The target is a CBS domain-containing protein from a Verrucomicrobiota bacterium: MIHNVVDFRSVKVRDVMLPSAKVVALPPDASTREAVELSASSGLDRLPVITSGGQPAGLINVLDILLEQNGNKPLANYIRRIVTTNEEESAYRVVQQLRAARLGLAAVLDRRKNFCGIVTLEDLVRYLVSSSEARA

The starting binder is an antibody Fv with heavy and light variable domains: VH: QVQLQESGPGLVKPSETLSLTCAVSGYSISDVYEWGWIRQPPGKGLEWIGSIIQLEVPFYNPSLKSRVTISVDTSKNQFSLKLSSVTAADTAVYYCAGSEWDEDLFANWGQGTLVTVSS VL: QSVLTQPPSVSAAPGQKVTISCSGSSSNIGRYSVSWYQQLPGTAPKKLIYDNSNRPSGIPDRFSGSKSGTSATLGITGLQTGDEADYYCGTYDDYDIPVFGGGTKLEIK

This is the structural model for those sequences.
């Protein structure tokens, strides 16, 4: 509906994001075994790579590791660039960004460019569907 | 006011290691999302060599990957390139560059330094 | 053999307008933001355009950028002799690789 479109554009990434304190992540020097084990225990198929300084530096898609035979390559070979956005960005714009890219996950930065959360395409879509239903 | 300056030997012999340093001033190296190296053979276009994200996560051009190491020295506010096993094909102007996360691609570039690989 | 294709050269008179094209694919320009660079003779590249159409501070509005599908365009109006340079487009690809066009030499006659 037209009203849902207006509400959709007013929703900020910070309203939907998983705050950084709750984010499950890997350090850059983790092993592929650690990545697979963390994925299995958390139920997450994509894991952010967060530096010792607490900043987002990459993304692991665990499926890439699992599709590789016997995984004798270091984790660094599987680290992809992570899409970033800011906490004040509209959820609508980030949905469009993530649908165009195959990554499906963005790191969220505050105005000082510090890591403050993550957001997934699934979480954005789920939130917007729930918001639309609640208003109806 | 961010300034980047490449330094290192201008002449390198074949099979040796090309080693360059980028000194950063006007900015803490820790405040920039991506630091990278790009080269330009004389009269030719730009080729990305590699980057380091958040000082800790390197990304390298697959065509060069086995020969490239990028490292950081935060105490000197510098980052470095090593390219091993060079040949005449590695003769180029080498640039260091940096970008914030919202600048898309490299915004701040050094002046460039010519490295000639010759016996 | 650049990933992104640009014309090798363009020319125009002072005060005129030119456009410089940059052609890529769905795995680069079609998905990712395009930047444009000016490289004056003997100097480093200088960013003119980021995020397809935005100008960094200090870049005059006679420089413009646009993107449609898998192609990008740099527009320069009110050409000045100081605009004689090489111009490069750049973007990321699906493999996290920065890729550049082969460059376009702008000659002012």
């Amino acid at each position: 509906m037209i009203h849902n479109v207006v509400d959709f554009r007013s929703v900020k990434v910070r309203d939907v994001m998983l705050p950084s304190a709750k984010v499950v992540a890997l350090p850059p020097d983790a092993s592929t075994r650690e990545a697979v084990e963390l994925s299995a225990s958390s139920g997450l198929d994509r894991l952010p790579v967060i530096t010792s300084g607490g900043q987002p530096a990459g993304l692991i898609n665990v499926l890439d590791i699992l599709l590789e035979q016997n995984g004798n390559k270091p984790l660094a070979n599987y680290i992809r660039r992570i899409v970033t956005t800011n906490e004040e960005e509209s959820a609508y714009r980030v949905v469009q960004q993530l649908r165009a890219a195959r990554l499906g996950l963005a790191a969220v930065l505050d105005r000082r460019k510090n890591f403050c959360g993550i957001v997934t395409l699934e979480d954005l879509v789920r939130y917007l569907v729930s918001s639309s239903e609640a208003r109806a | 006011q961010v300034q980047l300056q490449e330094s290192g030997p201008g002449l390198v012999k074949p099979s040796e290691t090309l080693s360059l340093t980028c000194a950063v001033s006007g900015y803490s190296i820790s405040d920039v999302y991506e630091w990278g190296w790009i080269r330009q053979p004389p009269g030719k276009g730009l080729e990305w060599i590699g980057s380091i994200i958040q000082l800790e996560v390197p990304f390298y051009n697959p065509s060069l990957k086995s020969r490239v190491t990028i490292s950081v020295d935060t105490s000197k506010n510098q980052f470095s390139l090593k390219l091993s096993s060079v040949t005449a094909a590695d003769t180029a102007v080498y640039y260091c560059a940096g970008s914030e996360w919202d600048e898309d691609l490299f915004a701040n570039w050094g002046q460039g330094t010519l490295v000639t690989v010759s016996s | 053999q650049s990933v992104l294709t640009q014309p090798p050269s363009v020319s125009a008179a002072p005060g005129q307008k030119v456009t410089i094209s940059c052609s890529g694919s769905s795995s680069n320009i079609g998905r990712y933001s395009v930047s444009w660079y000016q490289q004056l003779p003997g100097t480093a590249p200088k960013k003119l355009i980021y995020d397809n159409s935005n100008r960094p501070s200090g870049i005059p509005d006679r420089f413009s950028g646009s993107k449609s599908g898998t192609s990008a365009t740099l527009g320069i109006t009110g050409l000045q002799t100081g605009d004689e340079a090489d111009y490069y487009c750049g973007t990321y690809d699906d493999y996290d690789i920065p890729v550049f066009g082969g460059g376009t030499k702008l000659e002012i006659k």

The site is formed largely by loops. Heavy CDR-H2 lies across the target's P28, T51, S52, Q55, A57 and I79. Light CDR-L3 and heavy E34 meet the target's R80 and R81, while heavy CDR-H3 reaches its L109 and K113. Numbering runs sequentially along each chain, without an antibody scheme.

The structures are models, so read every binding effect as computed rather than measured. Each candidate is compared with the reference, the best design so far.

## Heavy E34N and F59M

Heavy E34 forms a salt bridge with target R81, and heavy F59 rests against target I79, R80 and R81. With both swapped, the binder is predicted to bind worse.

N34 makes no lasting contact, and M59 keeps I79 and R80 but misses R81. Light D96 trades a backbone hydrogen bond to R81 for a salt bridge. Poorer engagement of this arginine may explain the loss, though neither swap is tested alone.

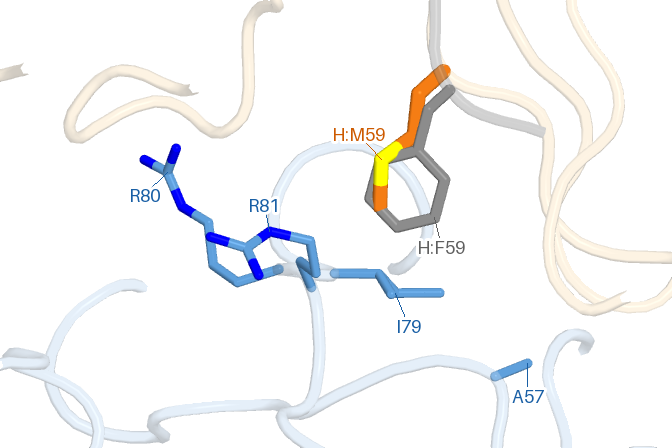
Heavy F59M near target I79, R80 and R81, with the old side chain gray, the new one orange and target residues blue. Here and below, any dashes link polar atoms that lie close in one sampled model; a bond that most other predictions lack is treated as absent in the text.

## Heavy W101Y

Heavy W101 spreads over target T84, T85, N86, L109 and K113. The predicted effect of tyrosine on affinity is detrimental.

Y101 keeps L109 and K113 and makes a backbone hydrogen bond to T84, but loses the packing along T84 to N86. Its single ring probably covers too little surface.

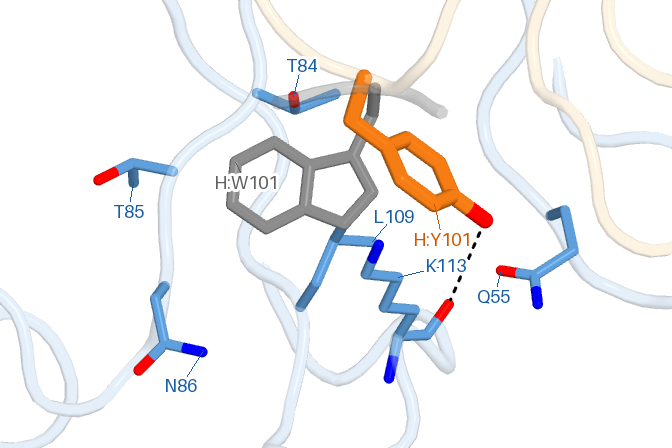
Heavy W101Y beside target T84, T85, N86, L109 and K113.

## Heavy V57W and light D96K

Heavy V57 nestles among target P28, A57 and I79. Light D96 lies against target R80 and R81, with a salt bridge to the first and hydrogen bonds to the second. Following these swaps, the binder is expected to bind far less tightly.

The model cannot place it reliably, so new contacts are unknown. Tryptophan may crowd a small hollow, and lysine brings positive charge toward two arginines. Either could be responsible.

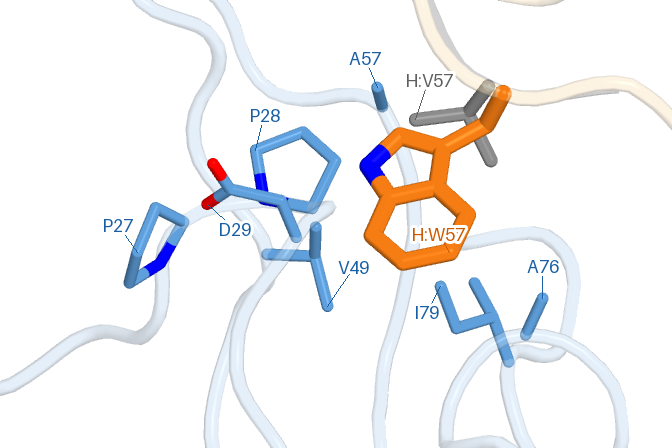
Heavy V57W, overlaid on the reference pose, near target P28, A57 and I79.

## Light N54K

Light N54, in CDR-L2, has no persistent contact with the target. With lysine there, predicted binding is about unchanged.

K54 also stays clear, so its charge probably has little to act on. The starting design remains the reference.

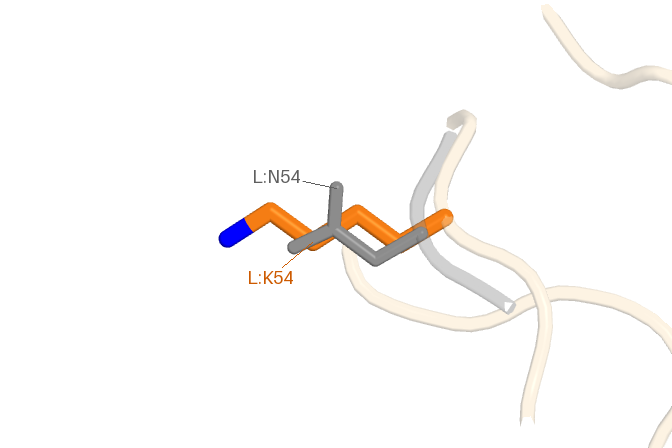
Light N54K, with no target residue near enough to draw.

## Light Y95N

Light Y95 only grazes target R80. In the Y95N variant, the binder's modeled hold is stronger, and this candidate becomes the reference.

N95 also just brushes R80, while light R31 gains contact with target A100. Removing a bulky ring may let neighboring loops settle, but the local contacts do not explain the gain.

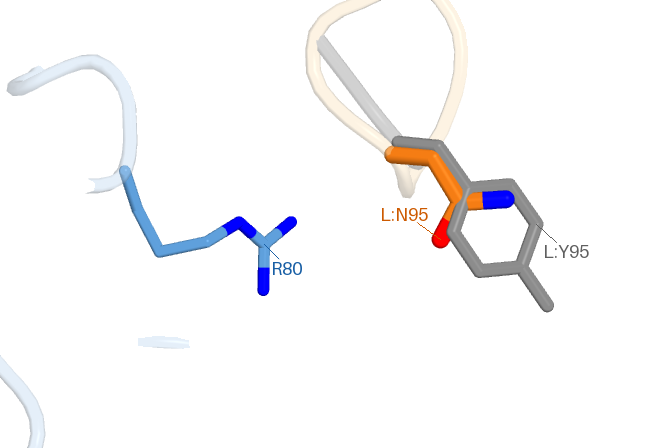
Light Y95N beside target R80.

## Heavy Q54L and F59T

In the new reference, heavy Q54 touches target T51, Q55 and A57, while heavy F59 covers target I79 to R81. Together, these swaps are predicted to disfavor binding strongly.

No dependable pose emerges. Leucine removes a polar amide and threonine removes a broad ring, so CDR-H2 may lose its fit at two points. Their shares cannot be separated.

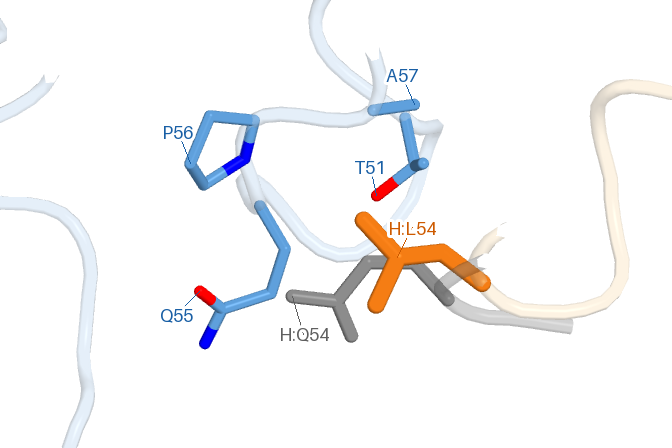
Heavy Q54L near target T51, Q55, P56 and A57.

## Light D96T

This swap replaces the aspartate that grips target R80 and R81. With threonine in place, the binder is expected to bind far worse.

T96 retains packing and a backbone hydrogen bond with R81, but its contacts with R80 vanish. Light D94 also loses its backbone hydrogen bond to R80. The carboxylate appears to anchor this loop in a way a neutral hydroxyl cannot.

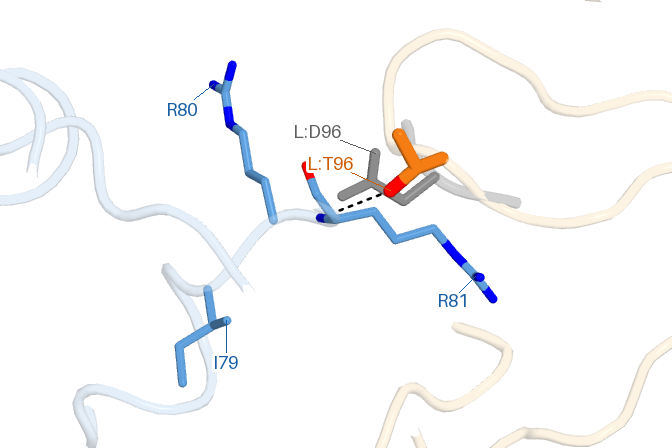
Light D96T beside target I79, R80 and R81.

## Heavy Q54F and W101Y

Heavy Q54 meets target T51, Q55 and A57, and heavy W101 now leans on target L109 and K113. The pair's expected effect on affinity is detrimental.

F54 exchanges T51 for target P56, and Y101 keeps only K113. Since W101Y is already unfavorable alone, it could account for the result, leaving the effect of Q54F uncertain.

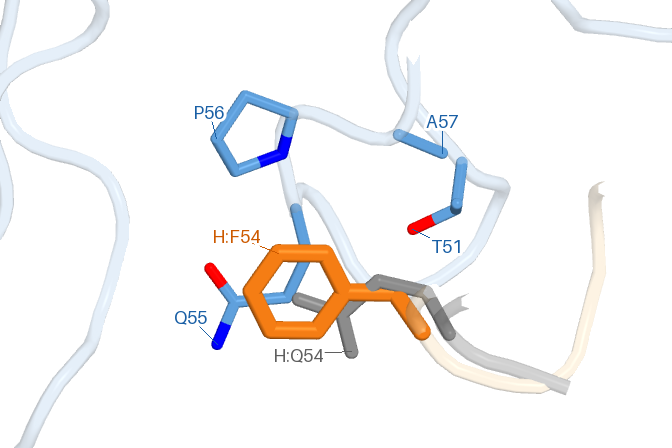
Heavy Q54F near target T51, Q55, P56 and A57.

## Heavy Y33E

Heavy Y33 makes glancing contact with target P56 and I82. Following Y33E, the binder is predicted to bind less tightly.

E33 finds no stable partner. So little contact is lost that the cause may be the new charge, which is costly near nonpolar residues when nothing balances it.

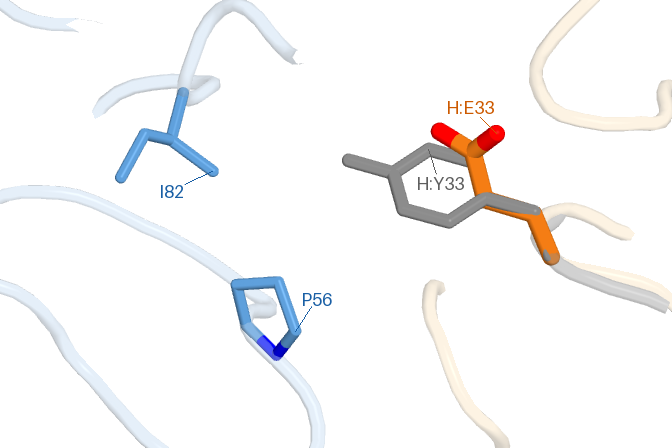
Heavy Y33E near target P56 and I82.

## Heavy I53V

Heavy I53 sits against target A57, and valine shortens it by one carbon. Computed binding improves, so I53V joins light Y95N in the reference.

V53 still touches A57, while a salt bridge between light D51 and target R93 disappears. The smaller side chain may fit more comfortably, although the contacts offer no clear explanation.

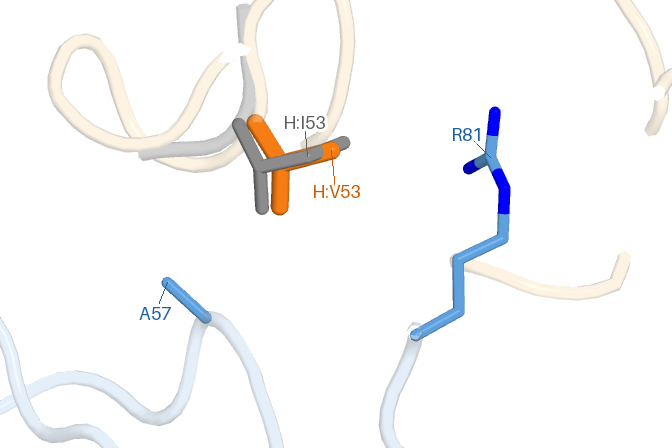
Heavy I53V near target A57 and R81.

## Heavy E103Q and light Y92W

Heavy E103 hydrogen-bonds to target Q97, and light Y92 lies against target R81. In the doubly swapped variant, the predicted hold is about the same, and the reference stands.

Q103 loses the hydrogen bond, while W92 maintains contact with R81. Both changes may matter little, or they may cancel.

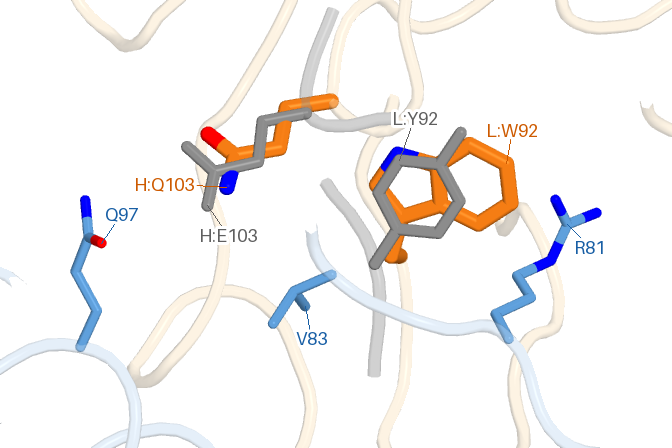
Heavy E103Q and light Y92W with target R81, V83 and Q97.

## Heavy Y33N and light Y92L

Heavy Y33 skims target P56 and I82, while light Y92 presses on target R81. Replacing both is predicted to favor binding, and both swaps enter the reference.

N33 lightly touches P56, L92 keeps R81, and heavy E103 loses its bond to target Q97. Leucine may suit the arginine's hydrocarbon stem, and asparagine avoids the charge of Y33E. The contacts do not account for the gain, and neither swap can take sole credit.

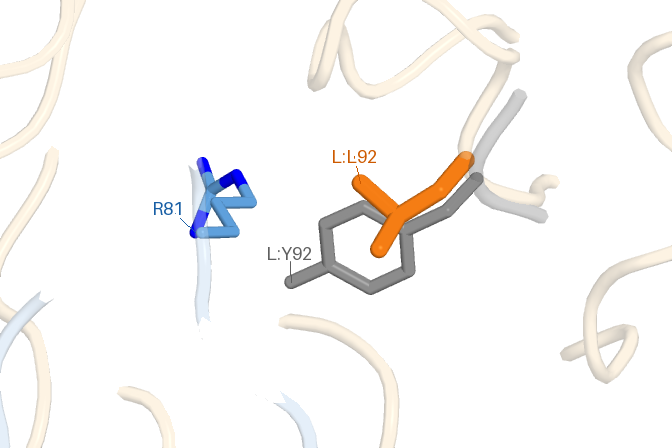
Light Y92L beside target R81.

## Heavy F59V

Heavy F59 still spans target I79, R80 and R81. With valine in place, the binder is predicted to bind far worse.

V59 makes only faint contact with R81. This single swap suggests that the ring's reach and flat face matter, consistent with the losses in candidates carrying methionine or threonine here.

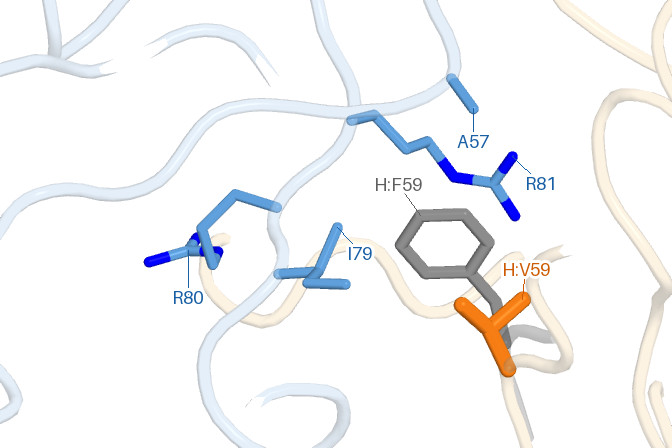
Heavy F59V near target A57, I79, R80 and R81.

## Heavy E56D and light D96S

Heavy E56 touches target T51 and S52 and hydrogen-bonds to S52, including its backbone. Light D96 holds target R80 and R81. The pair's predicted effect on affinity is strongly detrimental.

The shorter D56 touches target P28 and T51 but loses the S52 bonds. S96 gives up the R80 salt bridge, and light L92 loses R81. The resemblance to D96T suggests that losing the light-chain charge could suffice, though E56D may contribute.

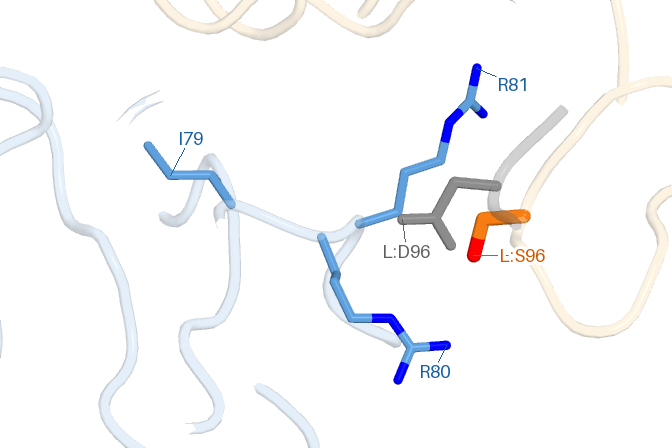
Light D96S beside target I79, R80 and R81.

## The resulting design

The best design carries heavy Y33N and I53V with light Y92L and Y95N: VH: QVQLQESGPGLVKPSETLSLTCAVSGYSISDVNEWGWIRQPPGKGLEWIGSIVQLEVPFYNPSLKSRVTISVDTSKNQFSLKLSSVTAADTAVYYCAGSEWDEDLFANWGQGTLVTVSS VL: QSVLTQPPSVSAAPGQKVTISCSGSSSNIGRYSVSWYQQLPGTAPKKLIYDNSNRPSGIPDRFSGSKSGTSATLGITGLQTGDEADYYCGTLDDNDIPVFGGGTKLEIK

It is predicted to bind far better than the start, with a confidently modeled interface.

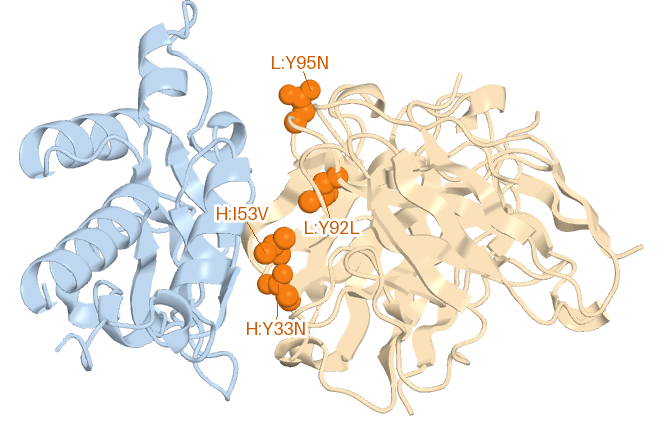
The final complex, with the target pale blue, the binder pale orange and the changed side chains as orange spheres.

## What this target wants

The predictions favor a binder built around target I79, R80 and R81. The clearest needs are an acidic side chain at light 96, a broad aromatic ring at heavy 59 and, over target L109 and K113, tryptophan rather than tyrosine at heavy 101. Heavy E34 pairing with target R81, heavy E56 reaching target S52, and heavy Q54 and V57 flanking target A57 also look worth keeping, though these are changed only in pairs.

Around these anchors, the models favor smaller, uncharged residues: valine at heavy 53, asparagine at light 95, and asparagine at heavy 33 together with leucine at light 92. They argue against shrinking the aromatic anchors, removing the negative charge at light 96 or adding one at heavy 33.